# Mutating a helical minibinder against a STAS domain protein

The target, a STAS domain-containing protein from Actinomycetes: MTEPGKIIVNTTRVNTTVIMNCSGDLDVTTAAILERQIEDALRTDPAAIVVDLTELDFLAARGMNVLIAATGRLGDRVKFLVVADGPKTRRPMTLIGVDNQVSLHPTRATALAAVDPAGPGATLSV

The starting binder, 73 residues long: SYPERYFAEQAEKFYEELKEELRKADGELAKQFEEEVNKIVEEYKKTGDVDEFLDKLVAAFLKFEKKYEEVMQ

Backbone model:
């Protein structure tokens, strides 16, 4: 369990996709940490970045700001996807309409499927 | 910047939706929620902090929604 006012970002890779598992709070005091992690991941030239908020305890507007900014900034070059489900993360985002601005998925499995929607014959890089 | 402009637009839209819900709801719970929303608006007028405004509106609405569901069963 992550202390209040703190965030832990655990980064893993599945092929060319970077997955960031976030726990704790994503707010005005921690948003810069996630921003730096996204910048760090971009230096490895991934095909996609998935931010998984499943274990997050609290999501504030400043945190949602980071997700929107990343979506716009990465554009078409690097896919940017967010995993969120439940009352602490998905509900606040849908109330504000962030789901119209960010690729929001209920599970990691659905987010990873969206990274490579091509059917048979497609292979994940590396 | 785009995220800041987007949030300002969404805060206004969400506030308008809350006002509409207040018109439909009647009774003591709705009055309490309206008073809380009015306080949040007055704080926003003083600070201009869109993120704080939106966070407080969402929190207030989720609290109201939970209490309303408890009353309606």
């Amino acid at each position: 369990m992550t202390e209040p006012g703190k965030i832990i970002v655990n980064t893993t890779r599945v092929n060319t996709t970077v997955i960031m598992n976030c726990s704790g709070d994503l707010d005005v005091t921690t948003a810069a940490i996630l921003e730096r992690q996204i910048e760090d991941a971009l230096r490895t030239d991934p095909a996609a970045i998935v931010v998984d908020l499943t274990e997050l305890d609290f999501l504030a507007a400043r945190g949602m700001n980071v997700l929107i900014a990343a979506t716009g900034r990465l554009g078409d070059r690097v896919k940017f996807l967010v995993v969120a489900d439940g009352p602490k993360t998905r509900r606040p985002m849908t109330l504000i309409g962030v789901d119209n601005q960010v690729s929001l998925h209920p599970t990691r499995a659905t987010a990873l499927a969206a990274v490579d929607p091509a059917g048979p014959g497609a292979t994940l890089s590396v | 910047s785009y995220p800041e402009r987007y949030f300002a637009e969404q805060a206004e839209k969400f506030y308008e939706e809350l006002k509409e819900e207040l018109r439909k709801a009647d009774g003591e719970l709705a009055k309490q929620f309206e008073e809380e929303v009015n306080k949040i608006v007055e704080e926003y007028k003083k600070t201009g902090d869109v993120d704080e405004f939106l966070d407080k509106l969402v929190a207030a609405f989720l609290k109201f929604e939970k209490k309303y569901e408890e009353v309606m069963q």

The site is mostly helical, with hydrophobic target residues (A61, M64, I68, P92, L95, I96) alongside polar ones (R62, N65, R91, Q101). The binder covers it with helices 1 and 3. All structures and binding effects here come from computation, not experiment.

Each step mutates the parent, meaning the best binder so far, and is judged against it.

## 1. E17->Q/F53->Y

Neither E17 in helix 1 nor F53 in helix 3 has a steady contact with the target. Together the mutations are predicted to boost binding, and the variant becomes the parent. Both new residues stay off the interface. Elsewhere, binder Y6, F7 and D51 pick up target G97, I96 and V28 respectively, while some contacts with target I68 and A69 go. These shifts offer no clear explanation.

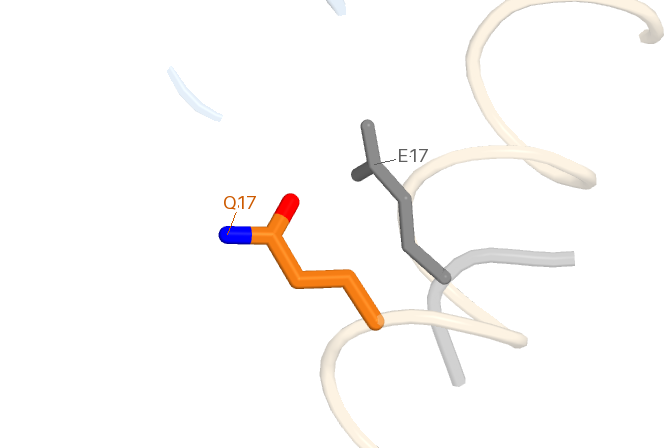
E17->Q, with the old side chain gray and the new one orange; target residues, blue when drawn, are too distant to appear. Here and below, any dashes link polar atoms that lie close in one sampled model; the description keeps to bonds found in a majority of the models.

## 2. D55->L/L62->H

In helix 3, D55 rests against target A60 and hydrogen bonds to the backbone of target A61, while L62 touches target R91 and L95. The pair is computed to be strongly unfavorable. No reliable bound arrangement emerges. Leucine's side chain cannot hydrogen bond and histidine is more polar than leucine, so either mutation could be responsible.

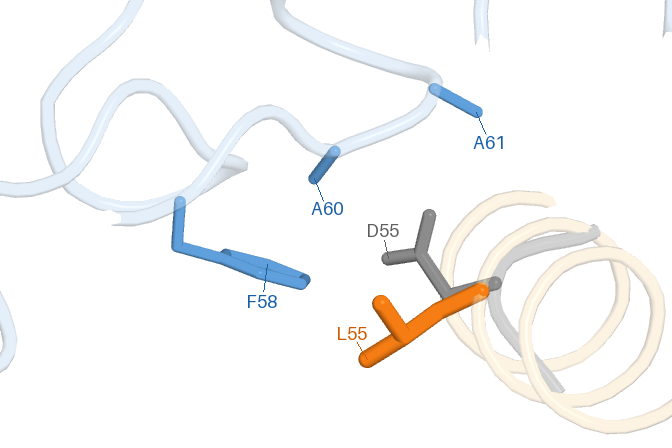
D55->L laid onto the parent's pose, beside target F58, A60 and A61.

## 3. Y2->M/F7->Y

In helix 1, Y2 hydrogen bonds to target Q101, and F7 nestles among target A61, M64, N65, I68, I96 and V98. These mutations are predicted to diminish binding sharply. M2 has no lasting partner, and Y7 keeps only target I68, I96 and V98. A hydroxyl may be unwelcome in this largely nonpolar patch, though the two effects are not separated.

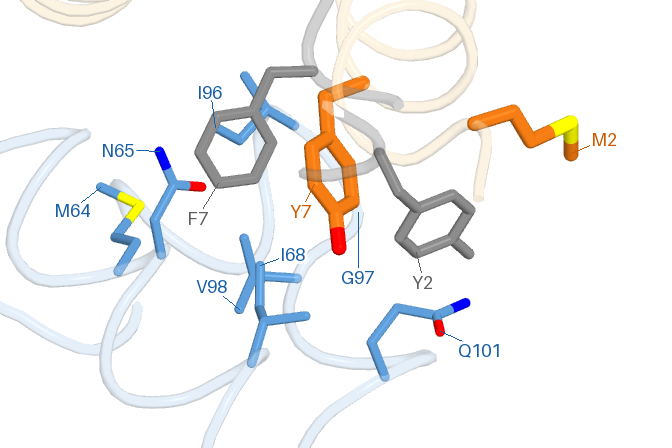
F7->Y and Y2->M with target M64, N65, I68, I96, V98 and Q101.

## 4. L54->Y/L62->M

Both leucines lie in helix 3, L54 against target A61 and L62 against target R91 and L95. Replacing them is computed to be very unfavorable. Y54 only grazes target A61, and M62 meets target P92 and L95. Tyrosine may be too bulky here, or flexible methionine may fit less snugly.

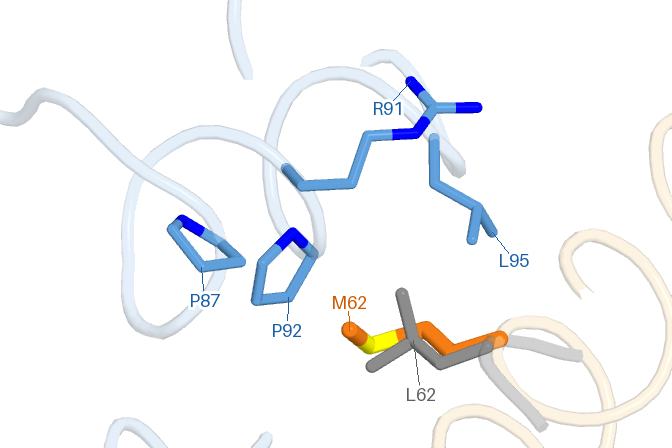
L62->M with target P87, R91, P92 and L95.

## 5. Y6->L

Y6 in helix 1 lies against target G97 and Q101, hydrogen bonding to the G97 backbone and to target N100. Leucine is predicted to diminish binding. It retains only target Q101, and neighboring binder F7 loses target A61 and M64. The tyrosine's reach and hydroxyl probably help seat this end of the helix.

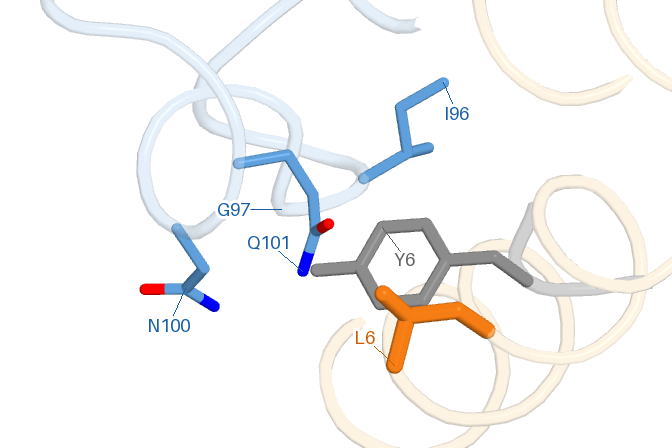
Y6->L near target I96, G97, N100 and Q101.

## 6. V58->F

V58, midway along helix 3, touches target P92. Phenylalanine here is computed to be unfavorable. The ring reaches target A61, M64 and I96 instead, and binder D51 loses contact with target R62. Touching more residues need not mean fitting better: the extra bulk may nudge the helix out of place.

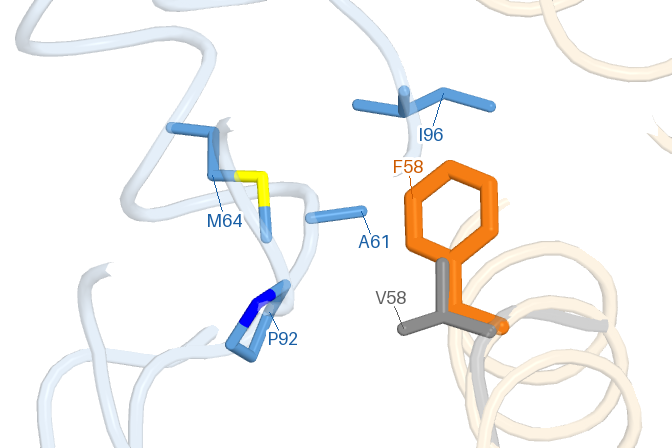
V58->F among target A61, M64, P92 and I96.

## 7. V58->W

The same valine beside target P92 now becomes tryptophan, which is predicted to diminish binding greatly. The complex cannot be modelled with confidence. Taken with step 6, this suggests a tight space where the penalty grows with ring size.

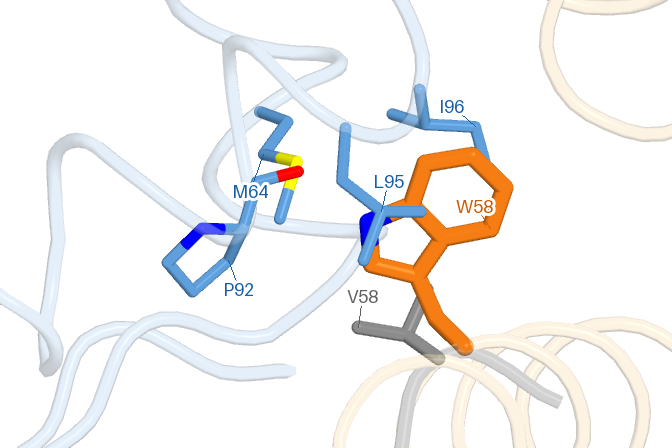
V58->W laid onto the parent's pose, with target M64, P92, L95 and I96.

## 8. Y6->K

Lysine replaces the tyrosine that engages target G97, N100 and Q101. The swap is computed to be unfavorable. K6 finds no steady partner, and binder F7 again loses target A61 and M64. Lysine can donate hydrogen bonds, but its flexible chain apparently cannot stand in for a hydroxyl on a rigid ring.

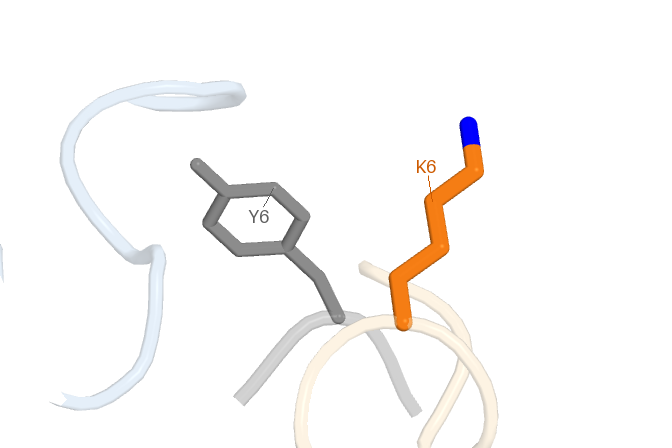
Y6->K with the parent laid onto the new pose and no target residue near enough to draw.

## 9. N38->K/D55->N

N38 in helix 2 is off the interface, whereas D55 meets target A60 and the A61 backbone. This combination is predicted to diminish binding substantially. K38 stays clear of the target and N55 keeps the aspartate's contacts, although binder D51 loses target V28. The contacts explain little, so altered charge at either position is a candidate.

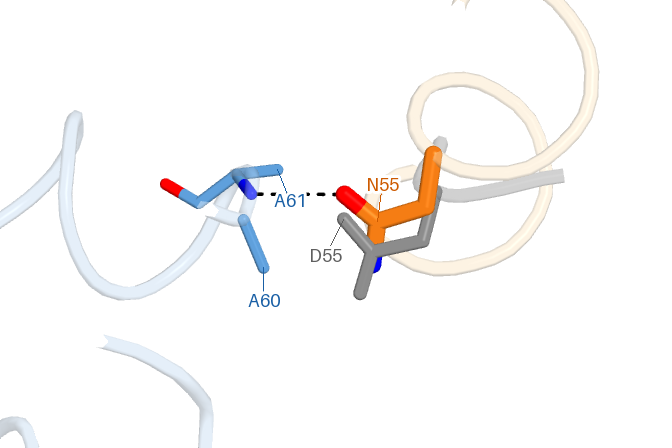
D55->N beside target A60 and A61.

## 10. E16->K

This mutation reverses the charge of a helix 1 residue with no steady target contact. It is computed to be favorable and joins the parent. K16 has no partner on the target either. Longer-range electrostatics or an effect on the binder's own helix could be involved, but the contacts do not say.

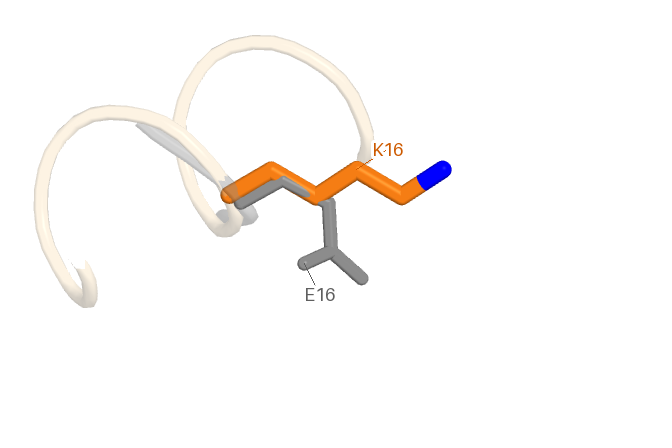
E16->K, with no target residue within drawing distance.

## 11. S1->R/D51->W

The N-terminal S1 has no steady partner, while D51 in helix 3 touches target V28 and forms a salt bridge with target R62. The double mutation is predicted to diminish binding. R1 stays free, and W51 lies against target A61, R62 and N65. The lost salt bridge is a plausible cause, though R1 may contribute.

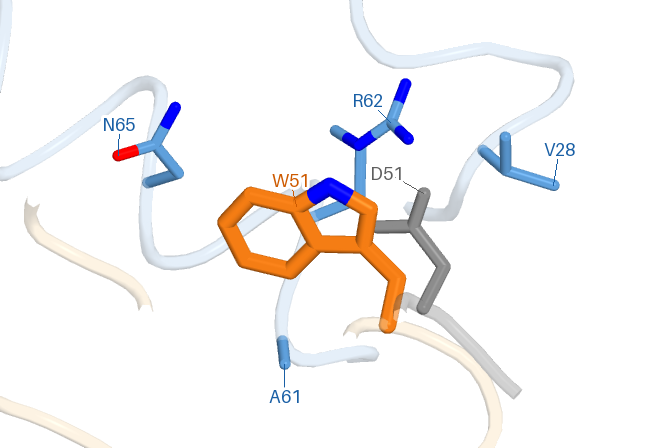
D51->W with target V28, A61, R62 and N65.

## 12. E4->D

E4 in helix 1 only brushes target N65. Shortening it leaves predicted binding about the same, so the parent stays. D4 does hydrogen bond to target N65, but such a bond may do little more than replace one with water.

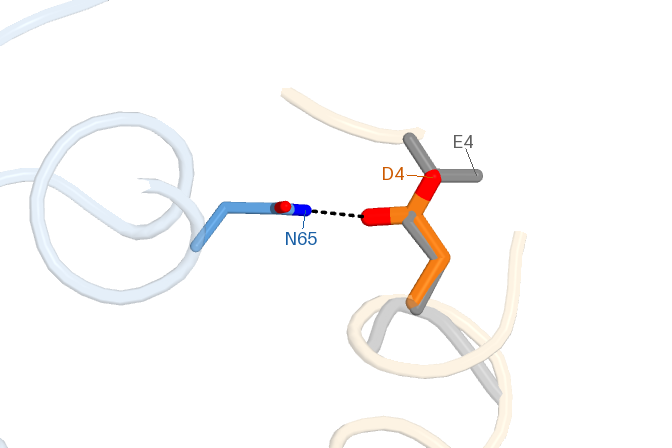
E4->D next to target N65.

## 13. D55->N

Now the aspartate at target A60 and A61 is mutated alone. The change is computed to be unfavorable. N55 preserves both the A60 contact and the hydrogen bond to the A61 backbone. The charge therefore seems to matter, perhaps because a carboxylate accepts a backbone NH bond more strongly than an amide does.

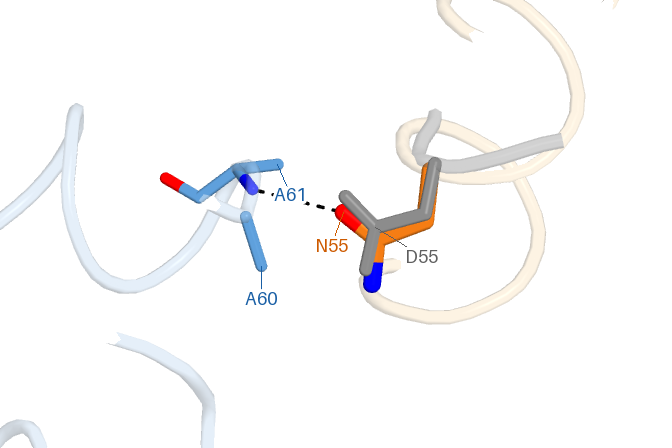
D55->N with target A60 and A61.

## 14. E4->D/F7->M

E4 skims target N65, and F7 occupies the patch formed by target A61, M64, N65, I68, I96 and V98. The pair is predicted to boost binding, and both mutations are carried forward. M7 keeps that patch except for A61, binder D4 and S1 hydrogen bond to target N65, and binder P3 gains target I68. Binder Y6 gives up its bond to target N100.

Since E4->D alone is neutral on the same parent, the gain probably depends on M7, by itself or with D4. Its flexible, nonpolar chain may let helix 1 settle more comfortably.

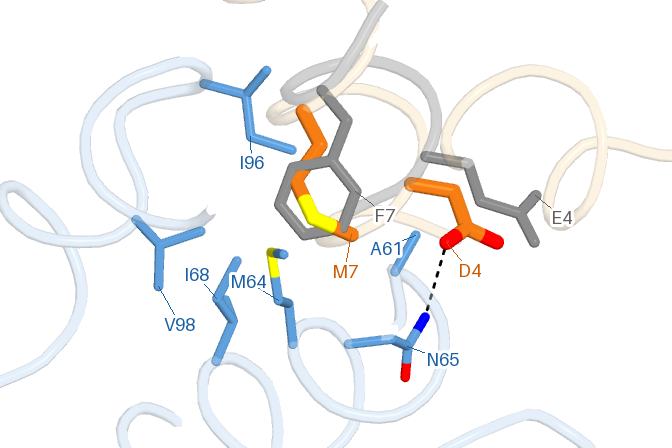
F7->M and E4->D with target A61, M64, N65, I68, I96 and V98.

## 15. Y2->D

Y2 now leans on target I68 and Q101 and hydrogen bonds to the latter. Aspartate is computed to be roughly neutral and is not kept. D2 makes no steady contact and binder S1 loses its bond to target N65, but binder D4 gains a salt bridge with target R62. Either that compensates, or Y2 contributes little.

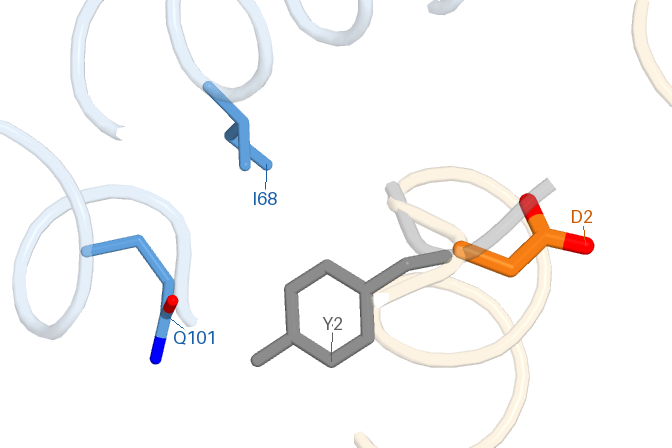
Y2->D near target I68 and Q101.

## 16. E12->I/V71->I

E12 in helix 1 and V71 in helix 3 both lack steady target contacts. Predicted binding is essentially unchanged, and the parent stands. Neither isoleucine engages the target, which likely accounts for the indifference.

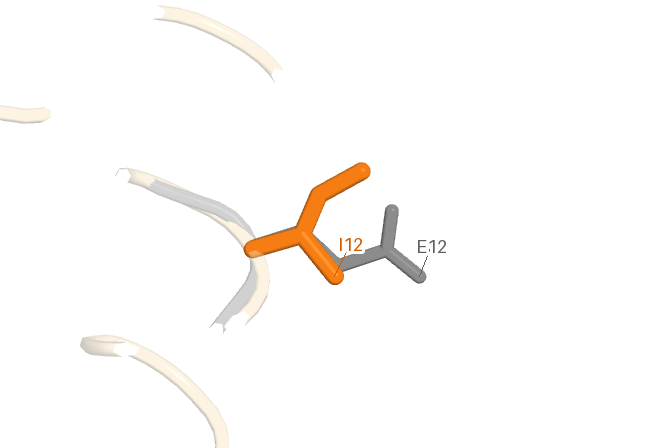
E12->I, with no target residue close enough to show.

## 17. L54->I/F61->I

In helix 3, L54 contacts target A61, and F61 lightly touches target L95 and I96. The two isoleucines are predicted to diminish binding and are dropped. I54 keeps target A61 and I61 meets target L95, but binder Q10 loses target G97 and binder V58 loses target P92. Branching close to the backbone at either position may disturb how the helices sit.

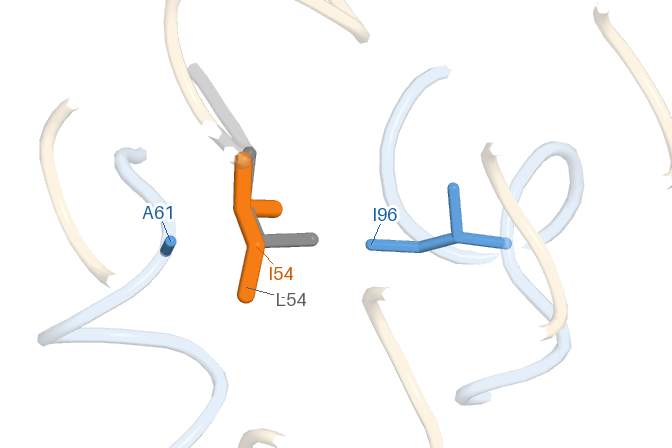
L54->I with target A61 and I96.

## What this target wants from a binder

The best design comes from step 14 and carries E4->D/F7->M/E16->K/E17->Q/F53->Y. Together these mutations are predicted to boost binding greatly over the start, with a confidently modelled interface.

Its sequence: SYPDRYMAEQAEKFYKQLKEELRKADGELAKQFEEEVNKIVEEYKKTGDVDEYLDKLVAAFLKFEKKYEEVMQ

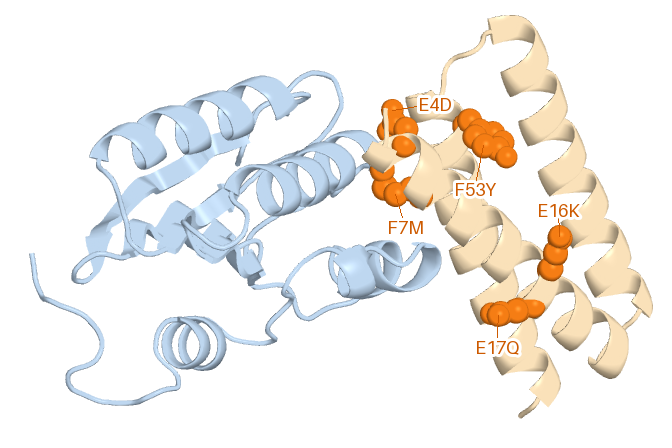
The final complex, with the target pale blue, the binder pale orange and side chains that differ from the start as orange spheres.

On binder helix 1, the predictions favor a nonpolar side chain at position 7 against target M64, I68, I96 and V98, with methionine doing best when paired with D4. At position 6 they prefer tyrosine, which reaches the target G97 backbone, over leucine or lysine. Positions 2 and 4 look more forgiving.

On helix 3, they favor aspartate at 55 for the target A61 backbone, and probably at 51 for target R62. Position 58 suits a small hydrophobe like valine, beside target P92 and I96. Binder L54, F61 and L62 are best retained, though they are only mutated in pairs. Binder Q10, F14 and E65 complete the modelled interface at target I96, L95 and R91 respectively, but go untested.

The predictions argue against large rings at 58, removing the charge at 55 and, less certainly, tyrosine at 7 or 54 and tryptophan at 51. They also favor K16 and the Q17/Y53 pair, so binder positions outside the interface deserve attention too.